User: A methionine sits beside a cluster of asparagines on the helices of this target, a tetratricopeptide repeat protein from Desulfatibacillum. How does my 74-residue minibinder meet it?

Target: MFKKFKEKFGAPKADKSMVWKESNQELVDLIKNRKAEEALDVGQKLVDFVDRKFPKDAPEKATTYNNVGMALLLNSDFSLAEECFREALAMRIRIFGEEHREVAVVYMNLAQMYKVRAQQILSKFHEKTTA

Starting binder: MDDEDYDFSLSGDGKTLYLIITDLDTGAEQLLQLSGNPDELEEAEAEIRSLKEDGYSSEFLEEVITALKKYYKS

Model: The binder's third strand lies against that methionine, target M70, and its backbone hydrogen-bonds to target N24, N66, N67 and N109. All structures and outcomes here are predictions, unsupported by affinity measurements.

User: What does the first round, Y18->W + A28->T in the binder, do?

Model: Y18, on the second strand, rests against target R34, L74 and V116; A28, on the third, grazes target T63, N66, N67 and R92. Predicted affinity increases greatly, making this the running best. W18 covers target L73 and L74, while T28 hydrogen-bonds to target T63 and R92. The larger ring, the new hydroxyl or both could be responsible.

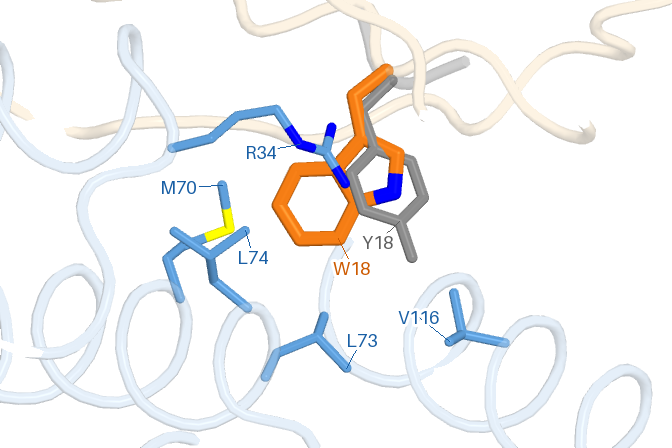
Y18->W, old side chain gray and new orange, with target R34, M70, L73, L74 and V116 in blue. Each close-up shows one of several predicted models, with close polar atoms joined by dashes; only those that persist from model to model count as bonds in the text.

User: From there, E4->V + L32->I?

Model: Loop residue E4 has no lasting partner, and L32 only brushes target Q112. The pair is expected to hurt badly. Neither gains contacts, and the first strand loses bonds to target R101 and K32, a possible cause.

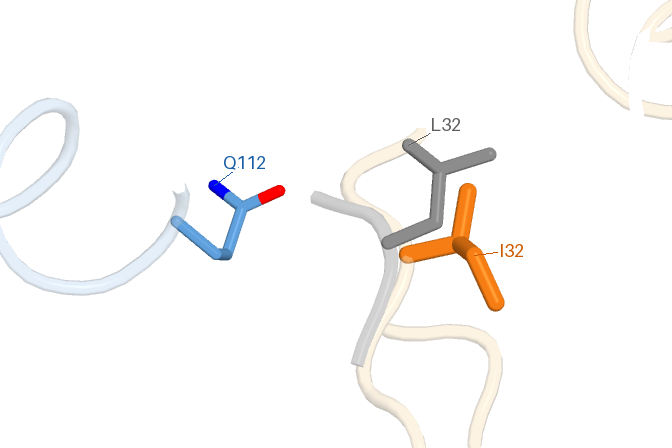
L32->I beside target Q112.

User: And E4->Y alone?

Model: Replacing this unengaged glutamate is predicted to be very damaging. Y4 hydrogen-bonds to target R101, but binder Y6 stops doing so, and binder D7 loses its salt bridge to target K32. Perhaps E4 indirectly keeps the first strand positioned.

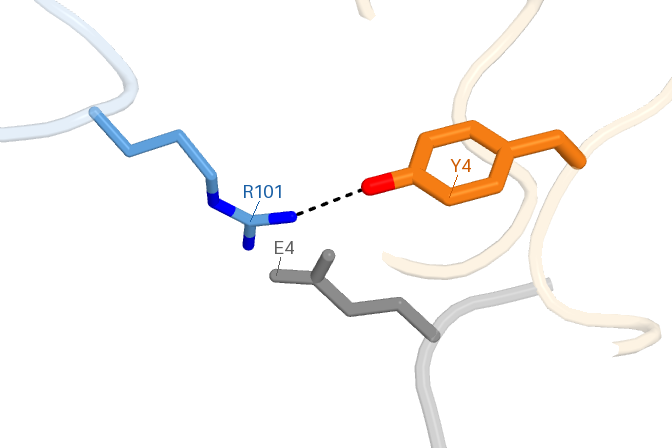
E4->Y near target R101, with the old binder laid onto the new pose.

User: What about G27->L?

Model: G27's backbone bonds to target N24 and N67. Predicted affinity decreases. Leucine keeps both bonds and adds contact with target W20, so the contacts leave the loss unexplained.

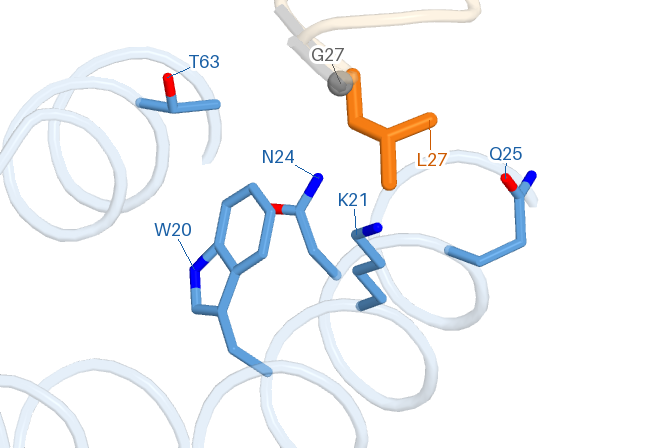
G27->L among target W20, N24 and T63.

User: How does D23->Q + E47->Y fare?

Model: D23 sits near the like-charged target E102, and helix residue E47 skims target K115. The combination is expected to hurt. Q23 and Y47 only graze target E102 and Q112, respectively; any relief from repulsion is apparently outweighed.

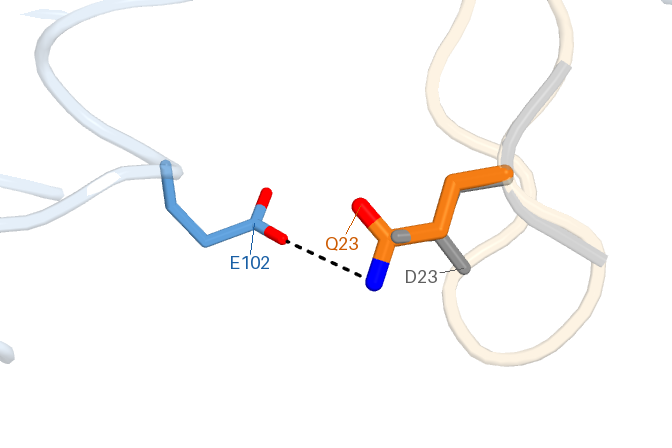
D23->Q beside target E102.

User: T28->F + L31->H?

Model: T28 bonds to target T63 and R92, while L31 nestles against target M70 and Q112, its backbone bonded to N109. Predicted affinity decreases sharply. No reliable binding arrangement emerges, so contacts cannot say which substitution is responsible.

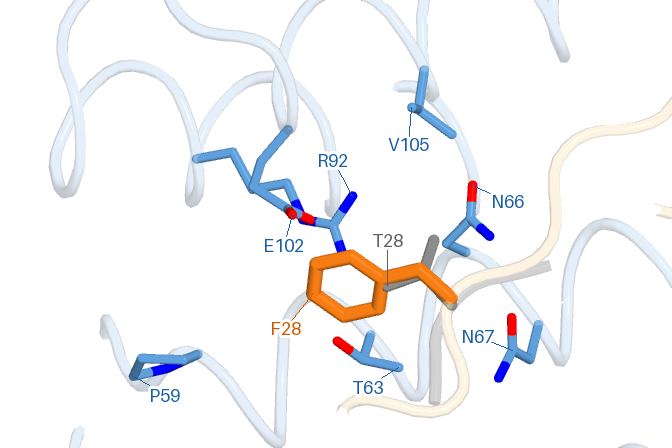
T28->F laid onto the earlier pose, near target T63, N66 and R92.

User: What happens with W18->Y + Q30->E?

Model: W18 lies on target L73 and L74, and Q30 on target V105. This is predicted to be damaging. The binder docks differently, with Y18 on target P59 and E30 bonded to target N24 but near target D29, another acid. Neither substitution can be blamed separately.

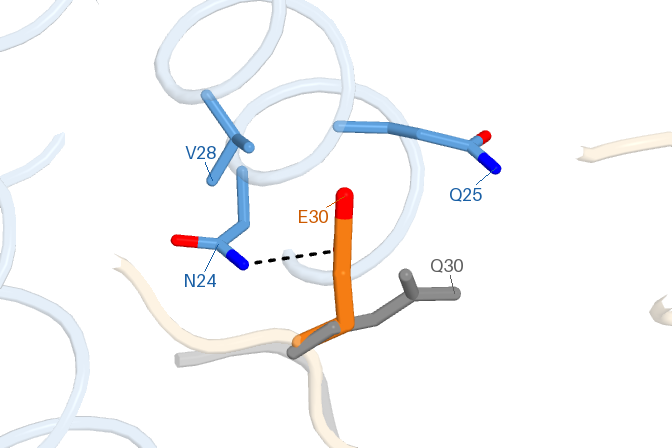
Q30->E near target N24, Q25 and V28, with the old binder laid onto the new pose.

User: And E4->W + L32->Q?

Model: E4 lacks a steady contact, and L32 skims target Q112. This round is expected to hurt considerably. W4 hardly reaches target R101, and Q32 stays marginal. Binder Y6 again loses its bond to target R101, suggesting a disturbed first strand.

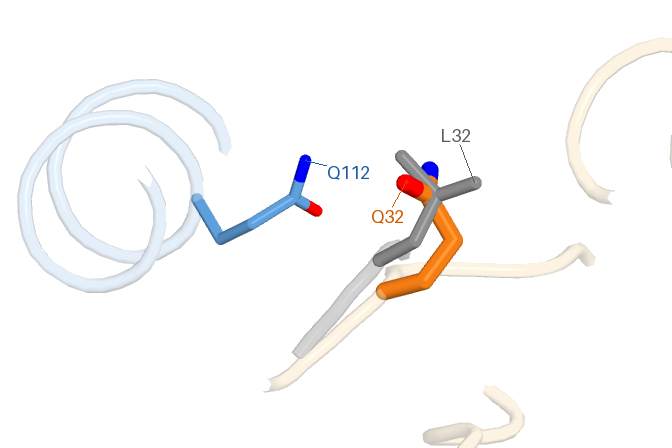
L32->Q beside target Q112.

User: What of T26->S + L31->N?

Model: Loop residue T26 brushes target W20, T63 and E102; L31 spans target M70 and Q112. Predicted affinity decreases steeply. S26 changes little locally, but N31 lets go of target Q112, and its polar amide probably suits the methionine poorly.

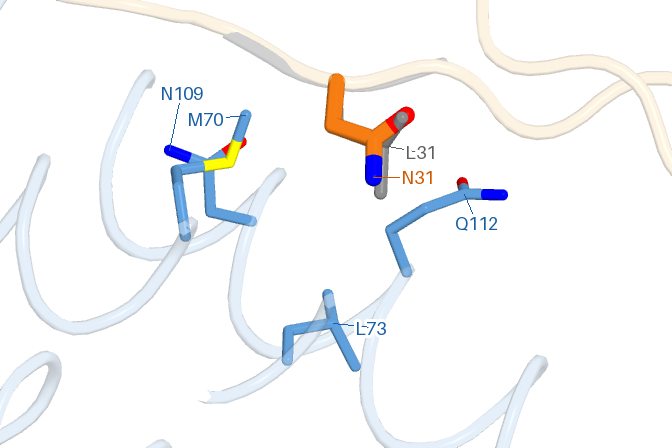
L31->N among target M70, L73, N109 and Q112.

User: D13->Y?

Model: D13, in a loop, lightly touches target R34. The substitution is predicted to be highly damaging. Tyrosine only grazes target R34 and L74, while other binder residues lose packing against target I31, M70 and L73, which may explain the cost.

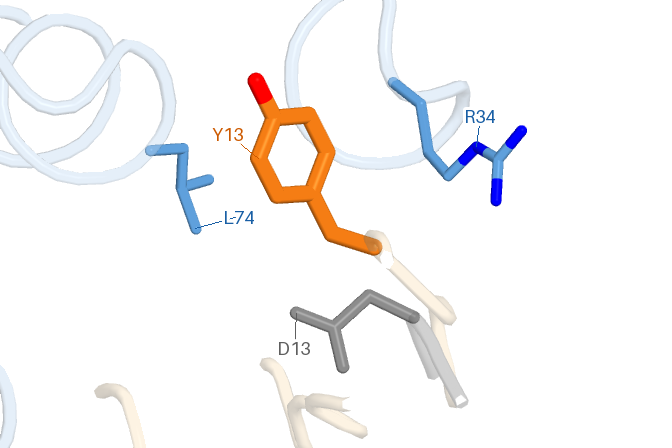
D13->Y near target R34 and L74.

User: How about L31->N + D54->T?

Model: L31 contacts target M70 and Q112; helix residue D54 meets target M108 and bonds through its backbone to target R101. Predicted affinity decreases. T54 preserves both contacts, whereas N31 again releases target Q112, making it the likelier culprit.

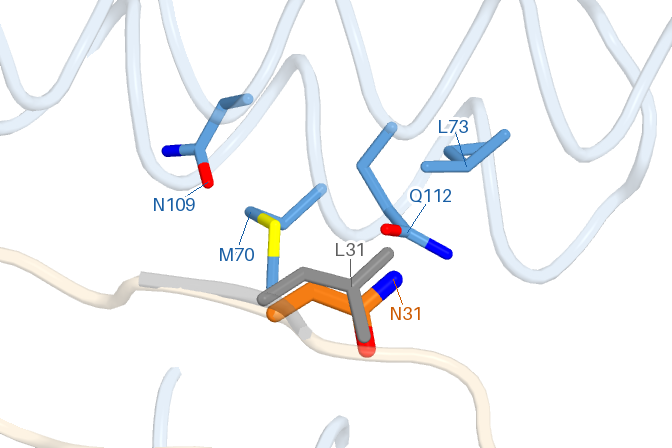
L31->N with target M70, N109 and Q112.

User: And E4->L + E29->D?

Model: E4 is unpartnered, but E29 lies across target V28, I31, N67 and M70, its backbone bonded to the asparagine cluster. Together they are expected to hurt severely. The shorter D29 no longer reaches target I31, L4 gains nothing, and first-strand bonds break again. Either substitution could contribute.

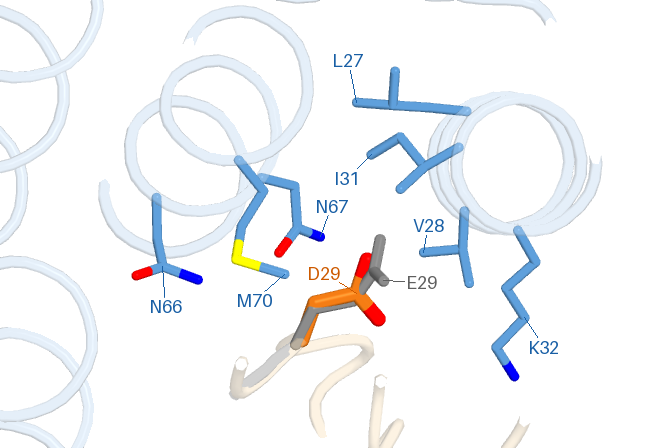
E29->D among target V28, I31, N67 and M70.

User: What does E29->K do?

Model: E29 occupies that largely nonpolar patch around target M70. With the charge reversed, predicted affinity decreases greatly. The binder shifts pose, placing K29 against target Q25 and V28, perhaps because lysine fits the original site poorly.

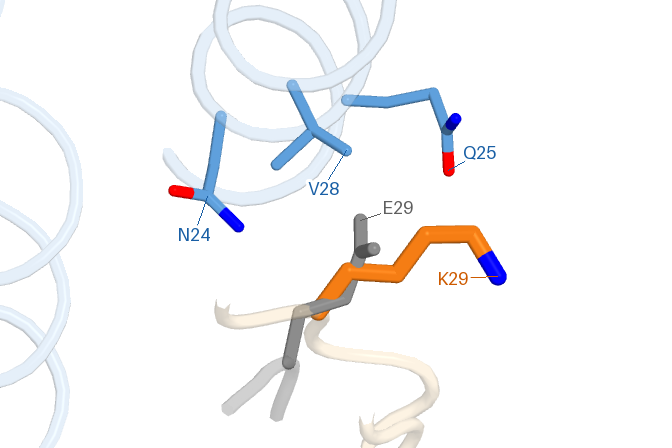
E29->K near target N24, Q25 and V28, with the old binder laid onto the new pose.

User: Q33->V?

Model: Q33, on the third strand, touches target V116, hydrogen-bonds to target Q119 and makes backbone bonds with target Q112 and K115. Valine is expected to help and joins the running best. It gives up only the Q119 bond; its branched, nonpolar side chain plausibly suits both the strand and the neighboring valine.

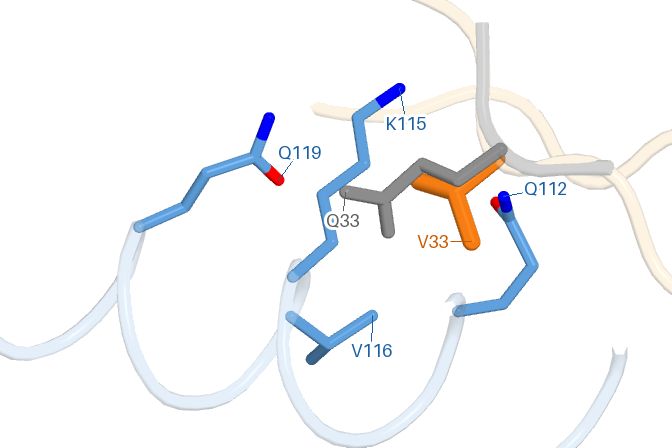
Q33->V among target Q112, K115, V116 and Q119.

User: Then Y6->H + V33->E?

Model: Y6 bonds to target R101, and V33's backbone to target Q112 and K115. The pair is predicted to be very damaging. H6 scarcely reaches the arginine, and E33 retains only its contact with target V116. Lost hydrogen bonds at both sites probably matter.

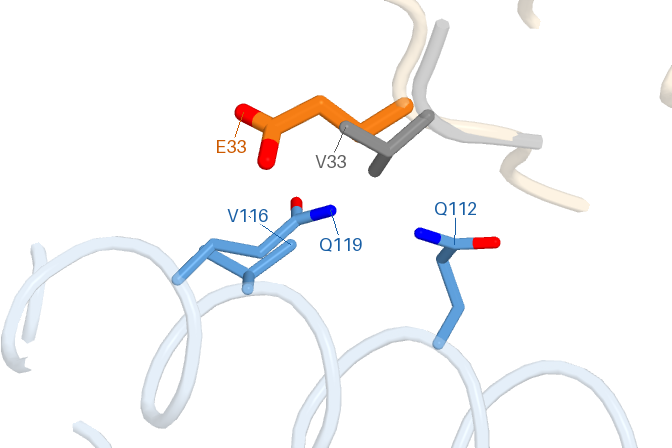
V33->E near target Q112, V116 and Q119.

User: What about L31->S + Y56->Q?

Model: L31 sits against target M70 and Q112, while loop residue Y56 brushes target R101. Predicted affinity decreases sharply. S31 loses Q112, Q56 finds no stable partner, and backbone bonds to target R34 and R101 disappear. Serine may be too small and polar here.

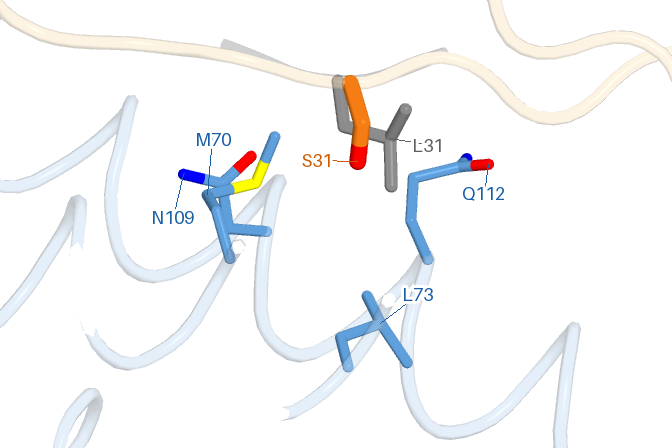
L31->S among target M70, L73, N109 and Q112.

User: And S9->A + G12->V?

Model: On the first strand, S9 leans on target K32 and G12 grazes target R34. The pair is predicted to be tolerated, leaving the running best unchanged. A9 keeps its contact, and V12 takes over binder S11's backbone bonding to target R34, apparently an even trade.

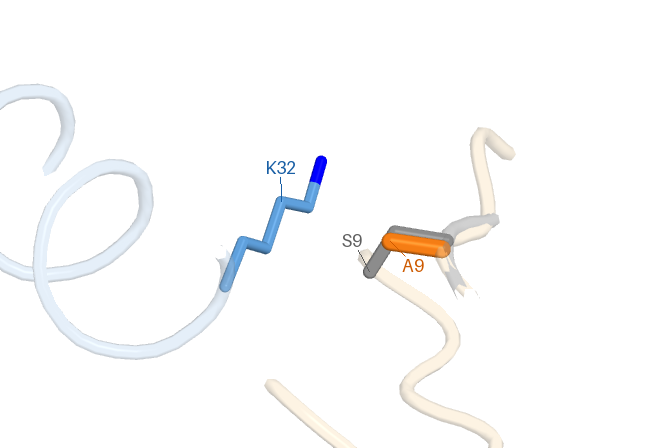
S9->A beside target K32.

User: How does E29->L + Q30->R fare?

Model: E29 lies across target V28, I31, N67 and M70, and Q30 meets target V105 and M108. This is predicted to be advantageous and becomes the running best. L29 retains the packing and backbone bonds, while R30 keeps only M108. Leucine probably avoids burying a charge, though arginine may contribute too.

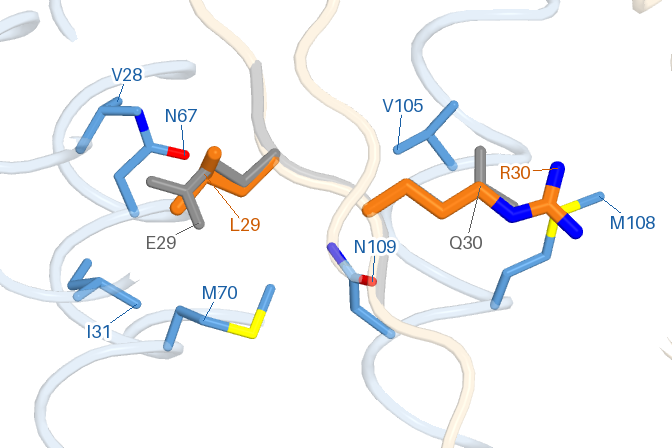
E29->L + Q30->R with target V28, I31, M70, V105 and M108.

User: Which design is best overall?

Model: The one carrying Y18->W + A28->T + E29->L + Q30->R + Q33->V, whose interface is confidently modelled and whose predicted affinity is far above the starting binder's.

Final binder: MDDEDYDFSLSGDGKTLWLIITDLDTGTLRLLVLSGNPDELEEAEAEIRSLKEDGYSSEFLEEVITALKKYYKS

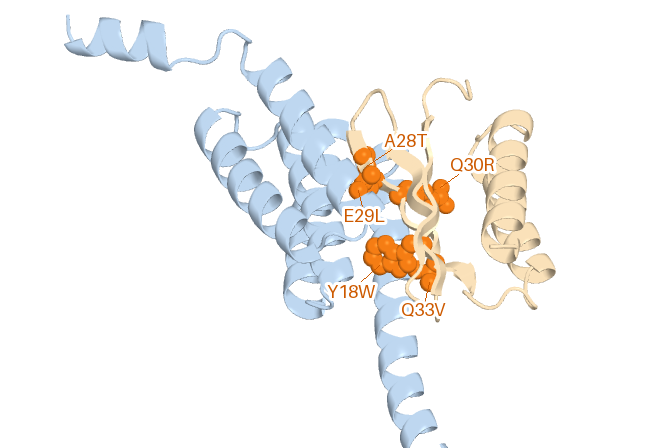
The final complex, target pale blue and binder pale orange, with side chains that differ from the start as orange spheres.

User: So what does this target want from a binder?

Model: The predictions favor a strand whose backbone, at binder positions 27, 29 and 31, bonds to the target's asparagines. Along it they favor glycine at 27, leucines at 29 and 31 against target M70, and valine at 33 near target Q112 and K115. Tryptophan at binder 18 covers target M70, L73 and L74, while threonine at 28 offers a hydroxyl to target T63 and R92. Among the retained substitutions, only V33 was isolated; the others, including R30, arrived in pairs.

The predictions disfavor aspartate or lysine at binder 29, polar residues at 31 (seen only in pairs), leucine at 27 and tyrosine at 13. They also favor leaving binder E4 alone: although it holds no steady target contact, every variant replacing it disrupts the first strand's contacts with target K32 and R101.